# A nanobody on the strands and loops of a Methanobrevibacter domain

The starting design was a 120-residue nanobody, set with all three CDR loops against a carboxypeptidase regulatory-like domain-containing protein from Methanobrevibacter. All structures and binding effects here were computed, and none came from measurements.

Target sequence: MVKGSIIPSTPTVTRNISVSVTDGTTGIGSVDVVLEDADENQYTGKTGSAGGCTISNVPEGSYSVMASKTGYTVFTGNITVSEENTTLTITLTAE

Starting nanobody: EVQLVESGGGLVQAGGSLRLSCAASGFTSRRSYNTWYRQAPGKEREWVAAIYLSGDTDYADSVKGRFTISRDNSKNTVYLQMNSLKPEDTAVYYCNVEPFRRGGGYDNYWGQGTQVTVSS

Residues are numbered sequentially along each chain, without an antibody scheme. The binder's Tyr33, Leu53 and Phe100 gathered around the target's Met66, in a nonpolar patch flanked by Val34 and Val74. The binder's Arg31 and Arg102 reached the target's acidic Glu36, while CDR2 lay alongside its Asp32 and Lys46. Each candidate was built on the best design so far, called the parent, and compared with it.

## The Met66 patch and its borders

The first candidate combined Y33A and R102K. Tyr33 had rested against the target's Met66, Ser68 and Val74 and hydrogen-bonded to the Thr70 backbone. Arg102 had paired with Glu36 and touched the target's Asp37 and Ala38. Predicted binding fell far below the parent's, and no reliable binding position emerged. Removing a central ring was a plausible cause, though the lysine may have contributed.

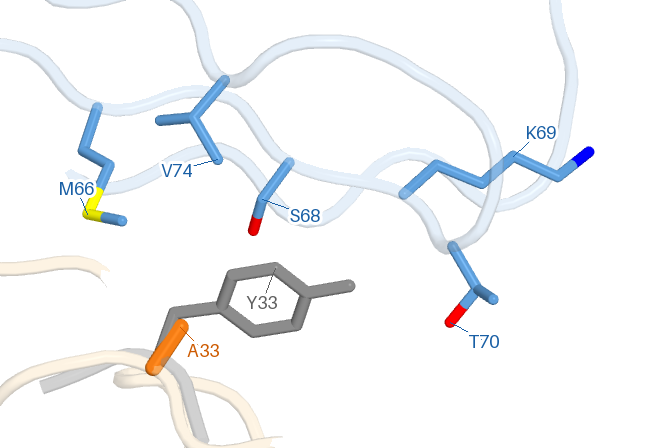
Y33A laid onto the parent's pose near Met66, Ser68, Thr70 and Val74, with the old side chain gray, the new one orange and target residues blue. Only one of the repeated predictions is pictured each time, with dashes for its possible hydrogen bonds; a bond that most other predictions lack is treated as absent in the text.

L53P replaced a CDR2 leucine that had leaned on the target's Val34 and Met66. Binding was predicted to improve, and this candidate became the parent. Proline kept the Met66 contact while the binder's Phe100 picked up Val34, although Tyr33 lost Met66 and Arg31 lost a hydrogen bond to the target's Glu40 backbone. The contacts did not clearly explain the gain.

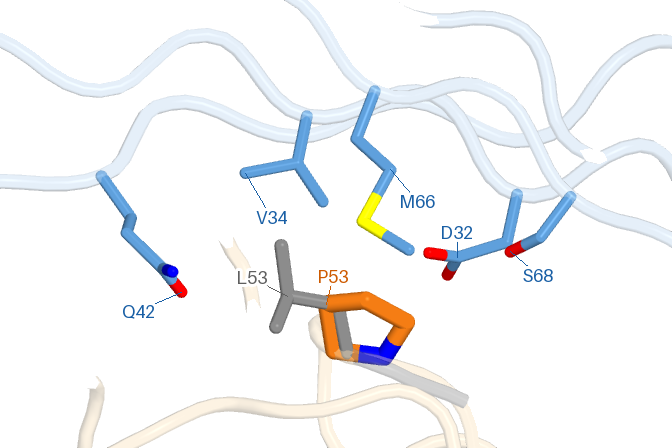
L53P beside the target's Val34 and Met66.

P53S and F100P came together. Pro53 had touched the target's Met66, and Phe100 had covered Val34, Glu36, Ser64 and Met66. The modelled association deteriorated sharply, leaving the binder without a dependable placement. Both replacements took nonpolar surface away from Met66, and proline may also have bent CDR3.

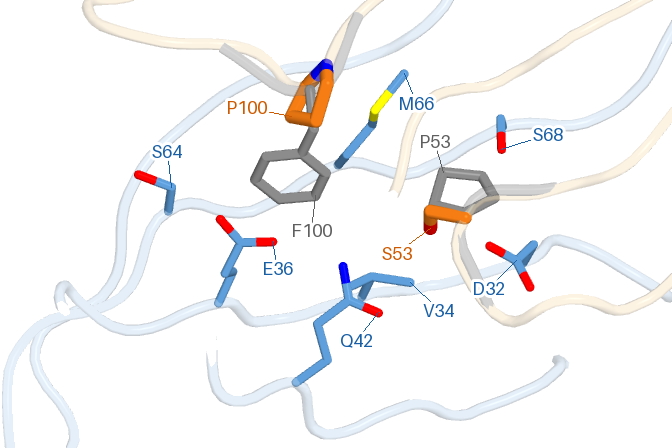
F100P and P53S laid onto the parent's pose near the target's Val34, Glu36, Ser64 and Met66.

Y52F removed the hydroxyl from a tyrosine that lay against the target's Asp32, Ser68 and Lys69 and hydrogen-bonded to the Thr70 backbone. Predicted binding was reduced. The ring kept its neighbors, so the missing hydrogen bond was the likely cost in this parent.

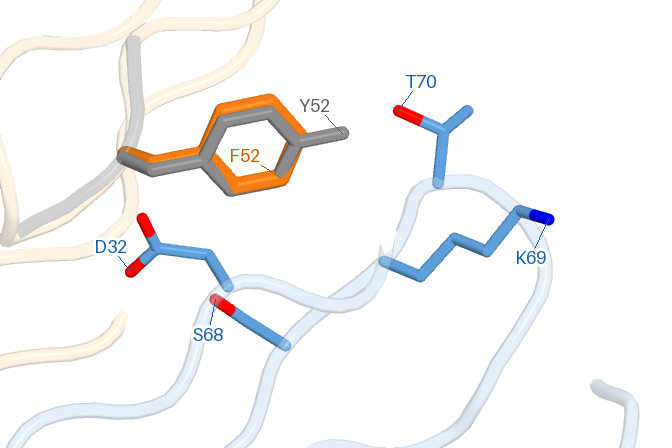
Y52F among the target's Asp32, Ser68, Lys69 and Thr70.

R102W replaced an arginine that, in this parent, hydrogen-bonded to the target's Asp37 backbone and touched Ala38. The computed affinity declined. Tryptophan met the target's Tyr63 instead, apparently a poor exchange for a flexible, positive side chain beside an acidic loop.

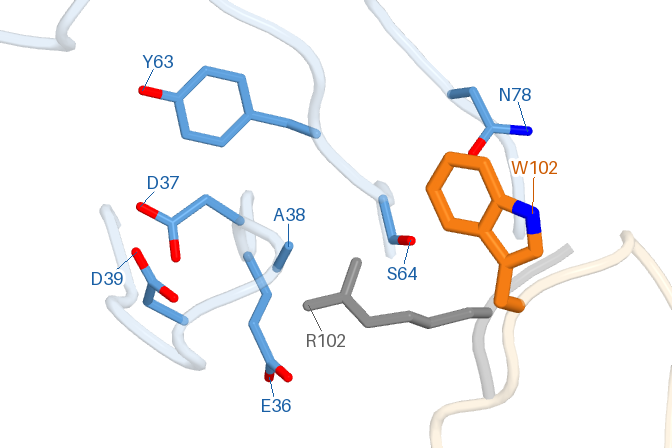
R102W near the target's Asp37, Ala38 and Tyr63.

## Charged and polar positions around the patch

E98H changed a CDR3 glutamate that sat against the target's Val74. Predicted binding improved, and the replacement was carried forward. Histidine kept that contact, and the binder's Arg31 settled more closely against Glu36. Removing a negative charge beside a nonpolar side chain, on an already acidic target, may have helped.

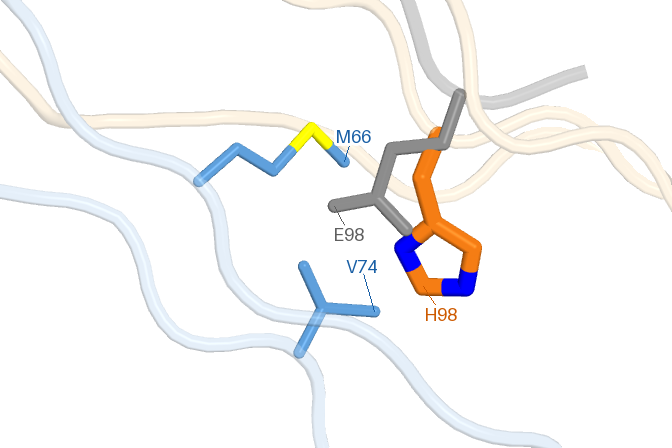
E98H beside the target's Val74 and Met66.

R31P replaced the arginine that formed salt bridges with the target's Glu36 and Glu40 and touched Gln42. The prediction was a loss relative to the parent. Proline only grazed Gln42. The binder's neighboring Arg30 took over a salt bridge to Glu36, which may have cushioned the loss.

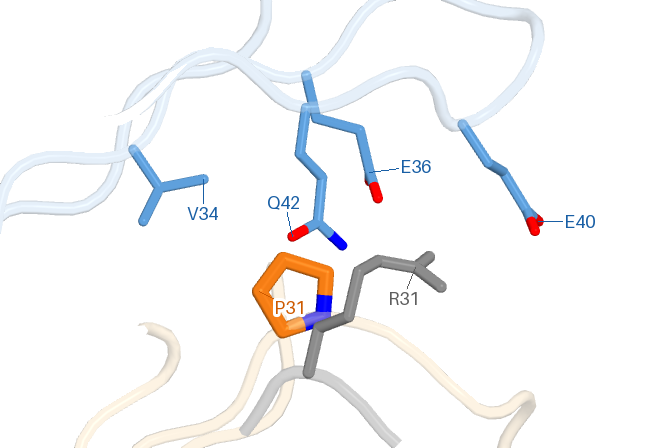
R31P near the target's Glu36, Glu40 and Gln42.

S54N enlarged a serine that hydrogen-bonded to the target's Asp32 and touched Thr44. Binding was predicted to deteriorate greatly. Asparagine kept both partners and added a backbone hydrogen bond to Asp32, but the binder's Arg31 lost its hold on Glu36. The extra bulk may have nudged the binder, so that a richer local contact came at a price elsewhere.

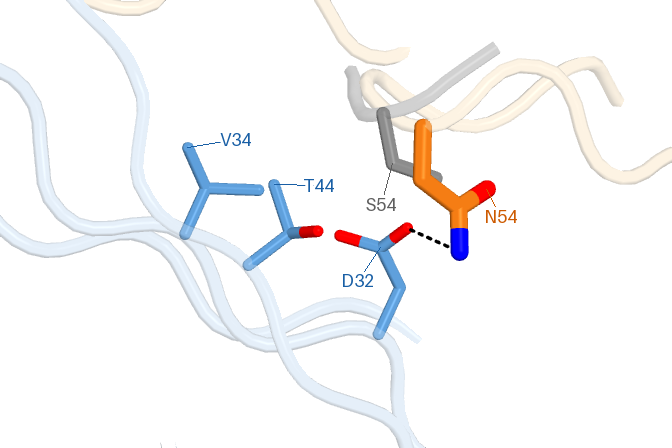
S54N beside the target's Asp32 and Thr44.

D58T changed an aspartate that only brushed the target's Thr70. The modelled association weakened sharply. The binder shifted: Thr58 met Thr70 and, along with the binder's Tyr33 and Trp47, engaged the target's terminal Glu95. Meanwhile Arg31 lost its salt bridge to Glu40, and Tyr33 left Ser68. The aspartate's charge may have been discouraging this alternative placement by repelling Glu95.

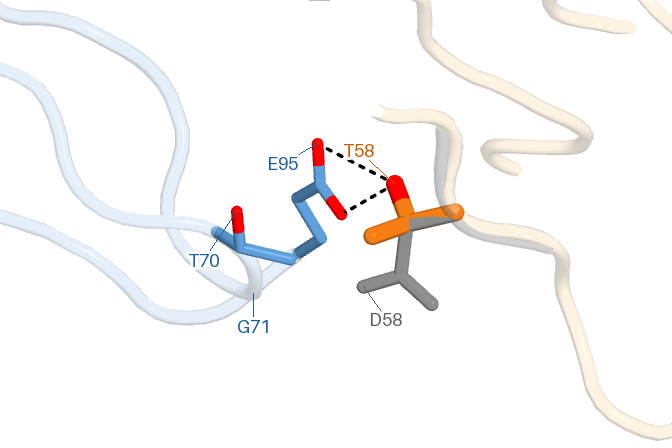
D58T near the target's Thr70 and Glu95, with the old binder laid onto the new pose.

## CDR2 and its neighboring loops

Y52F returned, now with P99V and in a parent carrying His98. Tyr52 still had its Asp32, Ser68 and Lys69 contacts and its hydrogen bond to Thr70, while Pro99 scarcely reached the target's Met66. Predicted binding improved, and both replacements were kept.

Phe52 again lacked the hydrogen bond, and Val99 had no lasting target contact. However, the binder's Phe100 moved from Val34, Glu36 and Ser64 toward Val74 and Thr76, and Arg31 reached Met66. Releasing the proline may have let CDR3 settle differently, but P99V was never tested alone.

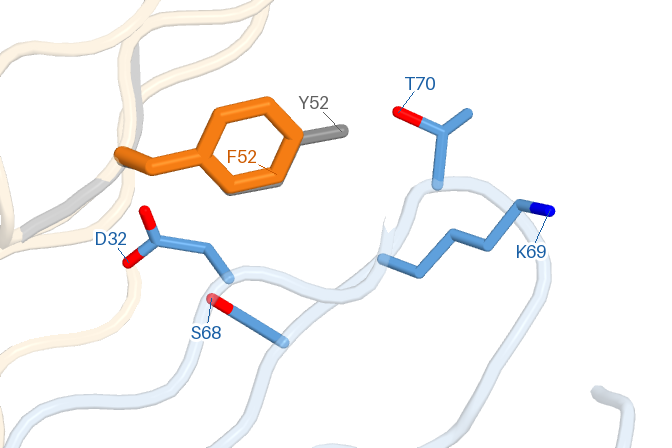
Y52F, from the candidate that also carried P99V, near the target's Asp32, Ser68, Lys69 and Thr70.

S32T was paired with P53L. The binder's Ser32 had no persistent target contact, and Pro53 by now only skimmed the target's Asp32, Val34, Gln42 and Ser68. The computed affinity improved, making this the new parent. Leucine regained Val34 and Met66, while Thr32 stayed off the target. The binder's Arg30 and Arg31 lost their salt bridges to Glu40, and Arg31 left Met66.

With Phe100 moved, leucine may have filled space that proline could not, which would reconcile this result with the earlier L53P gain. An indirect contribution from Thr32 remained possible.

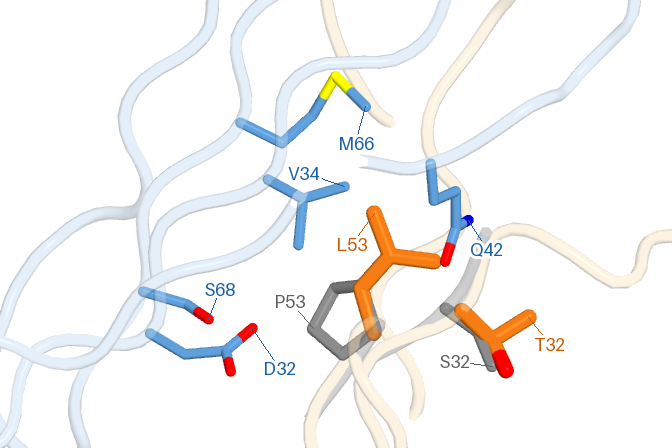
P53L and S32T, with the target's Val34, Gln42 and Met66.

F52E came with N108D. Phe52 had lain against the target's Asp32, Ser68 and Lys69, whereas Asn108 had no regular partner on the target. Predicted binding deteriorated severely, with no trustworthy arrangement of the complex. Both replacements added negative charge, and Glu52 would have put it beside Asp32, a likely source of repulsion.

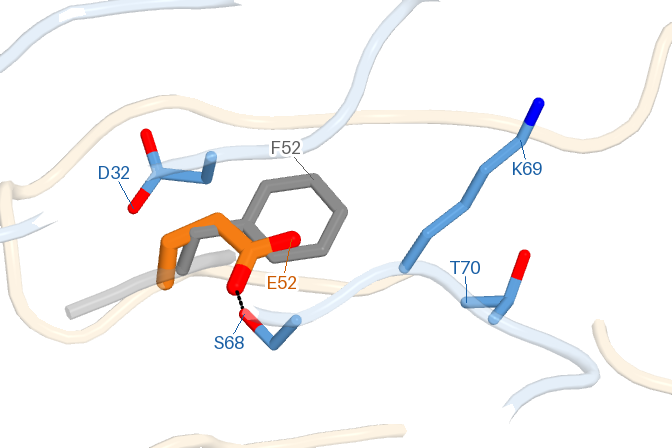
F52E near the target's Asp32, Ser68 and Lys69.

L53R and G105N were tried together. Leu53 had covered the target's Val34 and Met66, and the Gly105 backbone had hydrogen-bonded to Thr76. The result was a large predicted loss, and the binder's position became uncertain. Arginine would have brought charge onto the nonpolar patch, and asparagine may have strained a loop shape that glycine allowed. Their effects could not be separated.

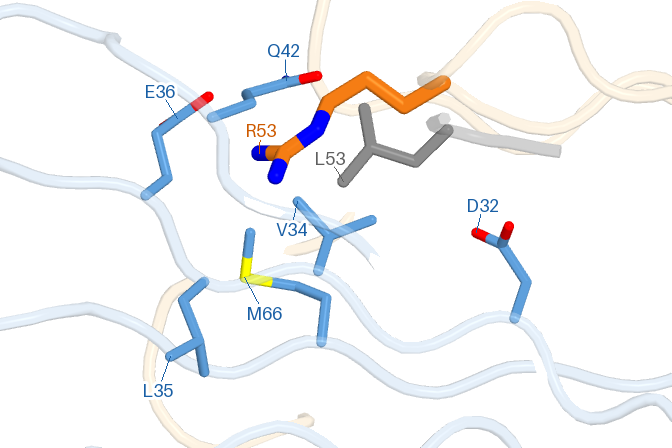
L53R laid onto the parent's pose near the target's Val34 and Met66.

F100H changed the ring that now spanned the target's Met66, Val74 and Thr76. Binding was predicted to weaken drastically, and no convincing complex formed. As a lone replacement, it suggested that a ring was not enough here: the smaller, more polar histidine probably covered this greasy surface poorly.

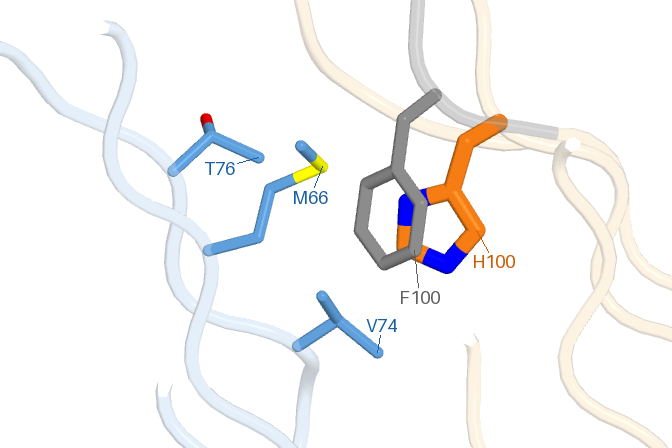
F100H beside the target's Met66, Val74 and Thr76.

## The acidic side: Asp32 and Glu36

S54H replaced a serine that now hydrogen-bonded to the target's Asp32 through both side chain and backbone, while touching Thr44. The modelled association deteriorated greatly. Histidine touched Val34 and Thr44 but lost the bonds to Asp32. Together with S54N, this pointed to a site with little room for anything larger than serine.

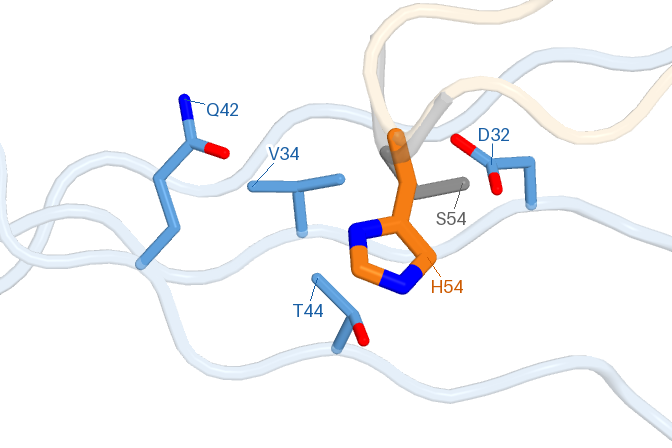
S54H among the target's Asp32, Val34 and Thr44.

R31L replaced the arginine that lay along the target's Glu36 and formed a salt bridge with it. Predicted binding was much reduced. Leucine found no stable partner, and the binder's Tyr33 lost its hydrogen bond to the Thr70 backbone. The salt bridge may therefore have helped seat CDR1 as a whole.

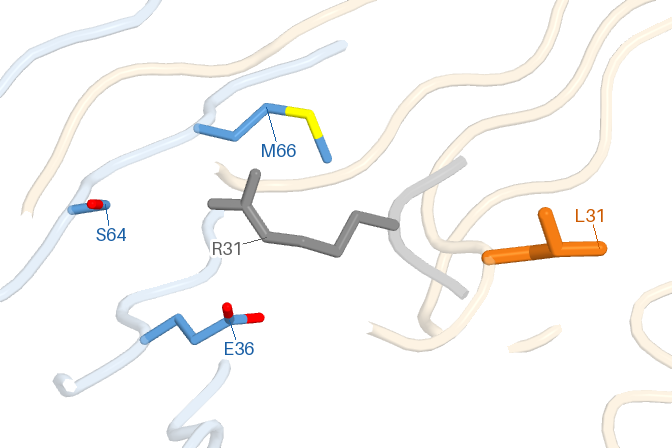
R31L near the target's Glu36, Ser64 and Met66.

R31Y put an aromatic ring in place of the same Glu36-bound arginine. The computed affinity declined steeply, and the binder could not be placed reliably. Tyrosine offered length and a hydrogen-bond donor but, like proline and leucine, no positive charge, which was probably what this position needed.

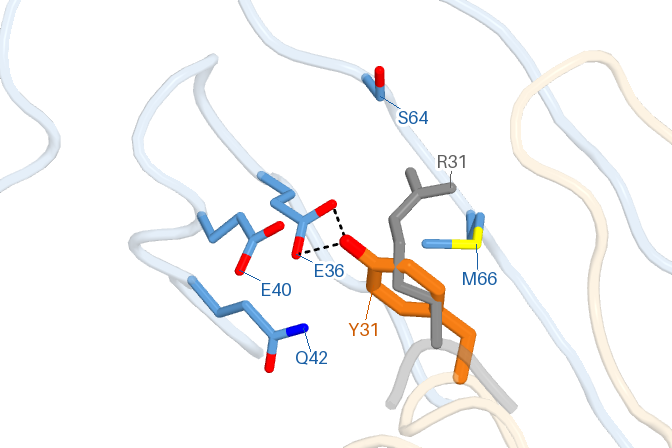
R31Y near the target's Glu36, Glu40 and Gln42.

F52S was combined with D56F. Phe52 had contacted the target's Asp32, Ser68 and Lys69, and Asp56 had formed a salt bridge with Lys46. Predicted binding deteriorated. Ser52 and the Leu53 backbone hydrogen-bonded to Asp32, and Phe56 lay against Asp32 and Lys46. These gains apparently did not repay the lost salt bridge, the ring's contacts with Ser68 and Lys69, and Ser54's contact with Thr44.

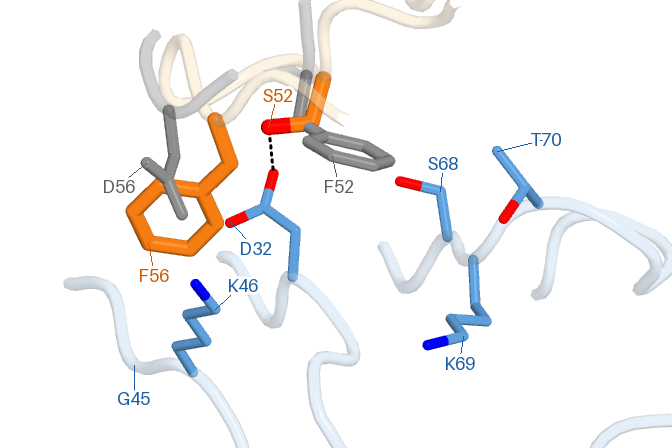
F52S and D56F near the target's Asp32, Lys46, Ser68 and Lys69.

R31S and F52E replaced the arginine paired with the target's Glu36 and the ring lying against Asp32, Ser68 and Lys69. The prediction was a large loss, with no credible binding position. Removing a positive charge near one acidic residue and adding a negative charge near another could each have hurt.

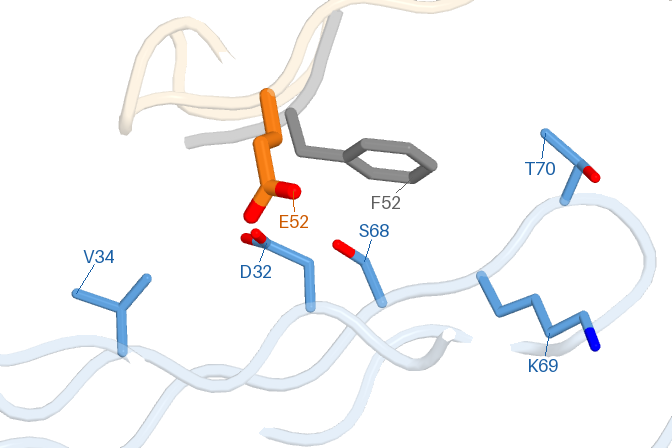
F52E laid onto the parent's pose near the target's Asp32, Ser68 and Lys69.

## The whole interface

The best design was the candidate made with S32T and P53L. It differed from the start by S32T, Y52F, E98H and P99V, with position 53 back at leucine. Its predicted binding was far better than the starting design's, and its interface was modelled with confidence.

Final nanobody: EVQLVESGGGLVQAGGSLRLSCAASGFTSRRTYNTWYRQAPGKEREWVAAIFLSGDTDYADSVKGRFTISRDNSKNTVYLQMNSLKPEDTAVYYCNVHVFRRGGGYDNYWGQGTQVTVSS

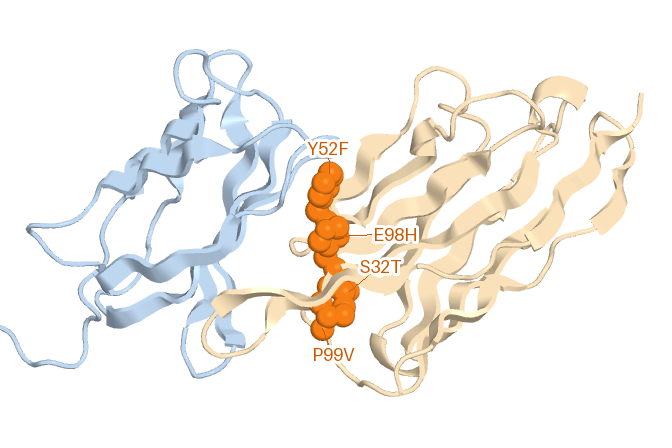
The final complex, with the target pale blue, the binder pale orange and the side chains that differ from the start as orange spheres.

The predictions favored nonpolar cover for the target's Val34, Met66 and Val74, supplied by the binder's Leu53, Phe100 and Tyr33, with histidine preferred to glutamate at 98. Position 52 was best served by an aromatic ring against Ser68 and Lys69. Phenylalanine there and leucine at 53 came out ahead only alongside other replacements, so those choices depended on context.

Around that core, the predictions favored arginine at binder position 31 for the target's Glu36, arginine at 102 for the acidic stretch around Glu40, and a small serine at 54 for Asp32. The best design also kept Asp56 opposite Lys46 and the Gly105 backbone against Thr76, though neither was tested alone. The changes to avoid, on these predictions, were uncharged residues at 31, bulk at 54, polar substitutes over the Met66 patch, glutamate at 52 and threonine in place of Asp58.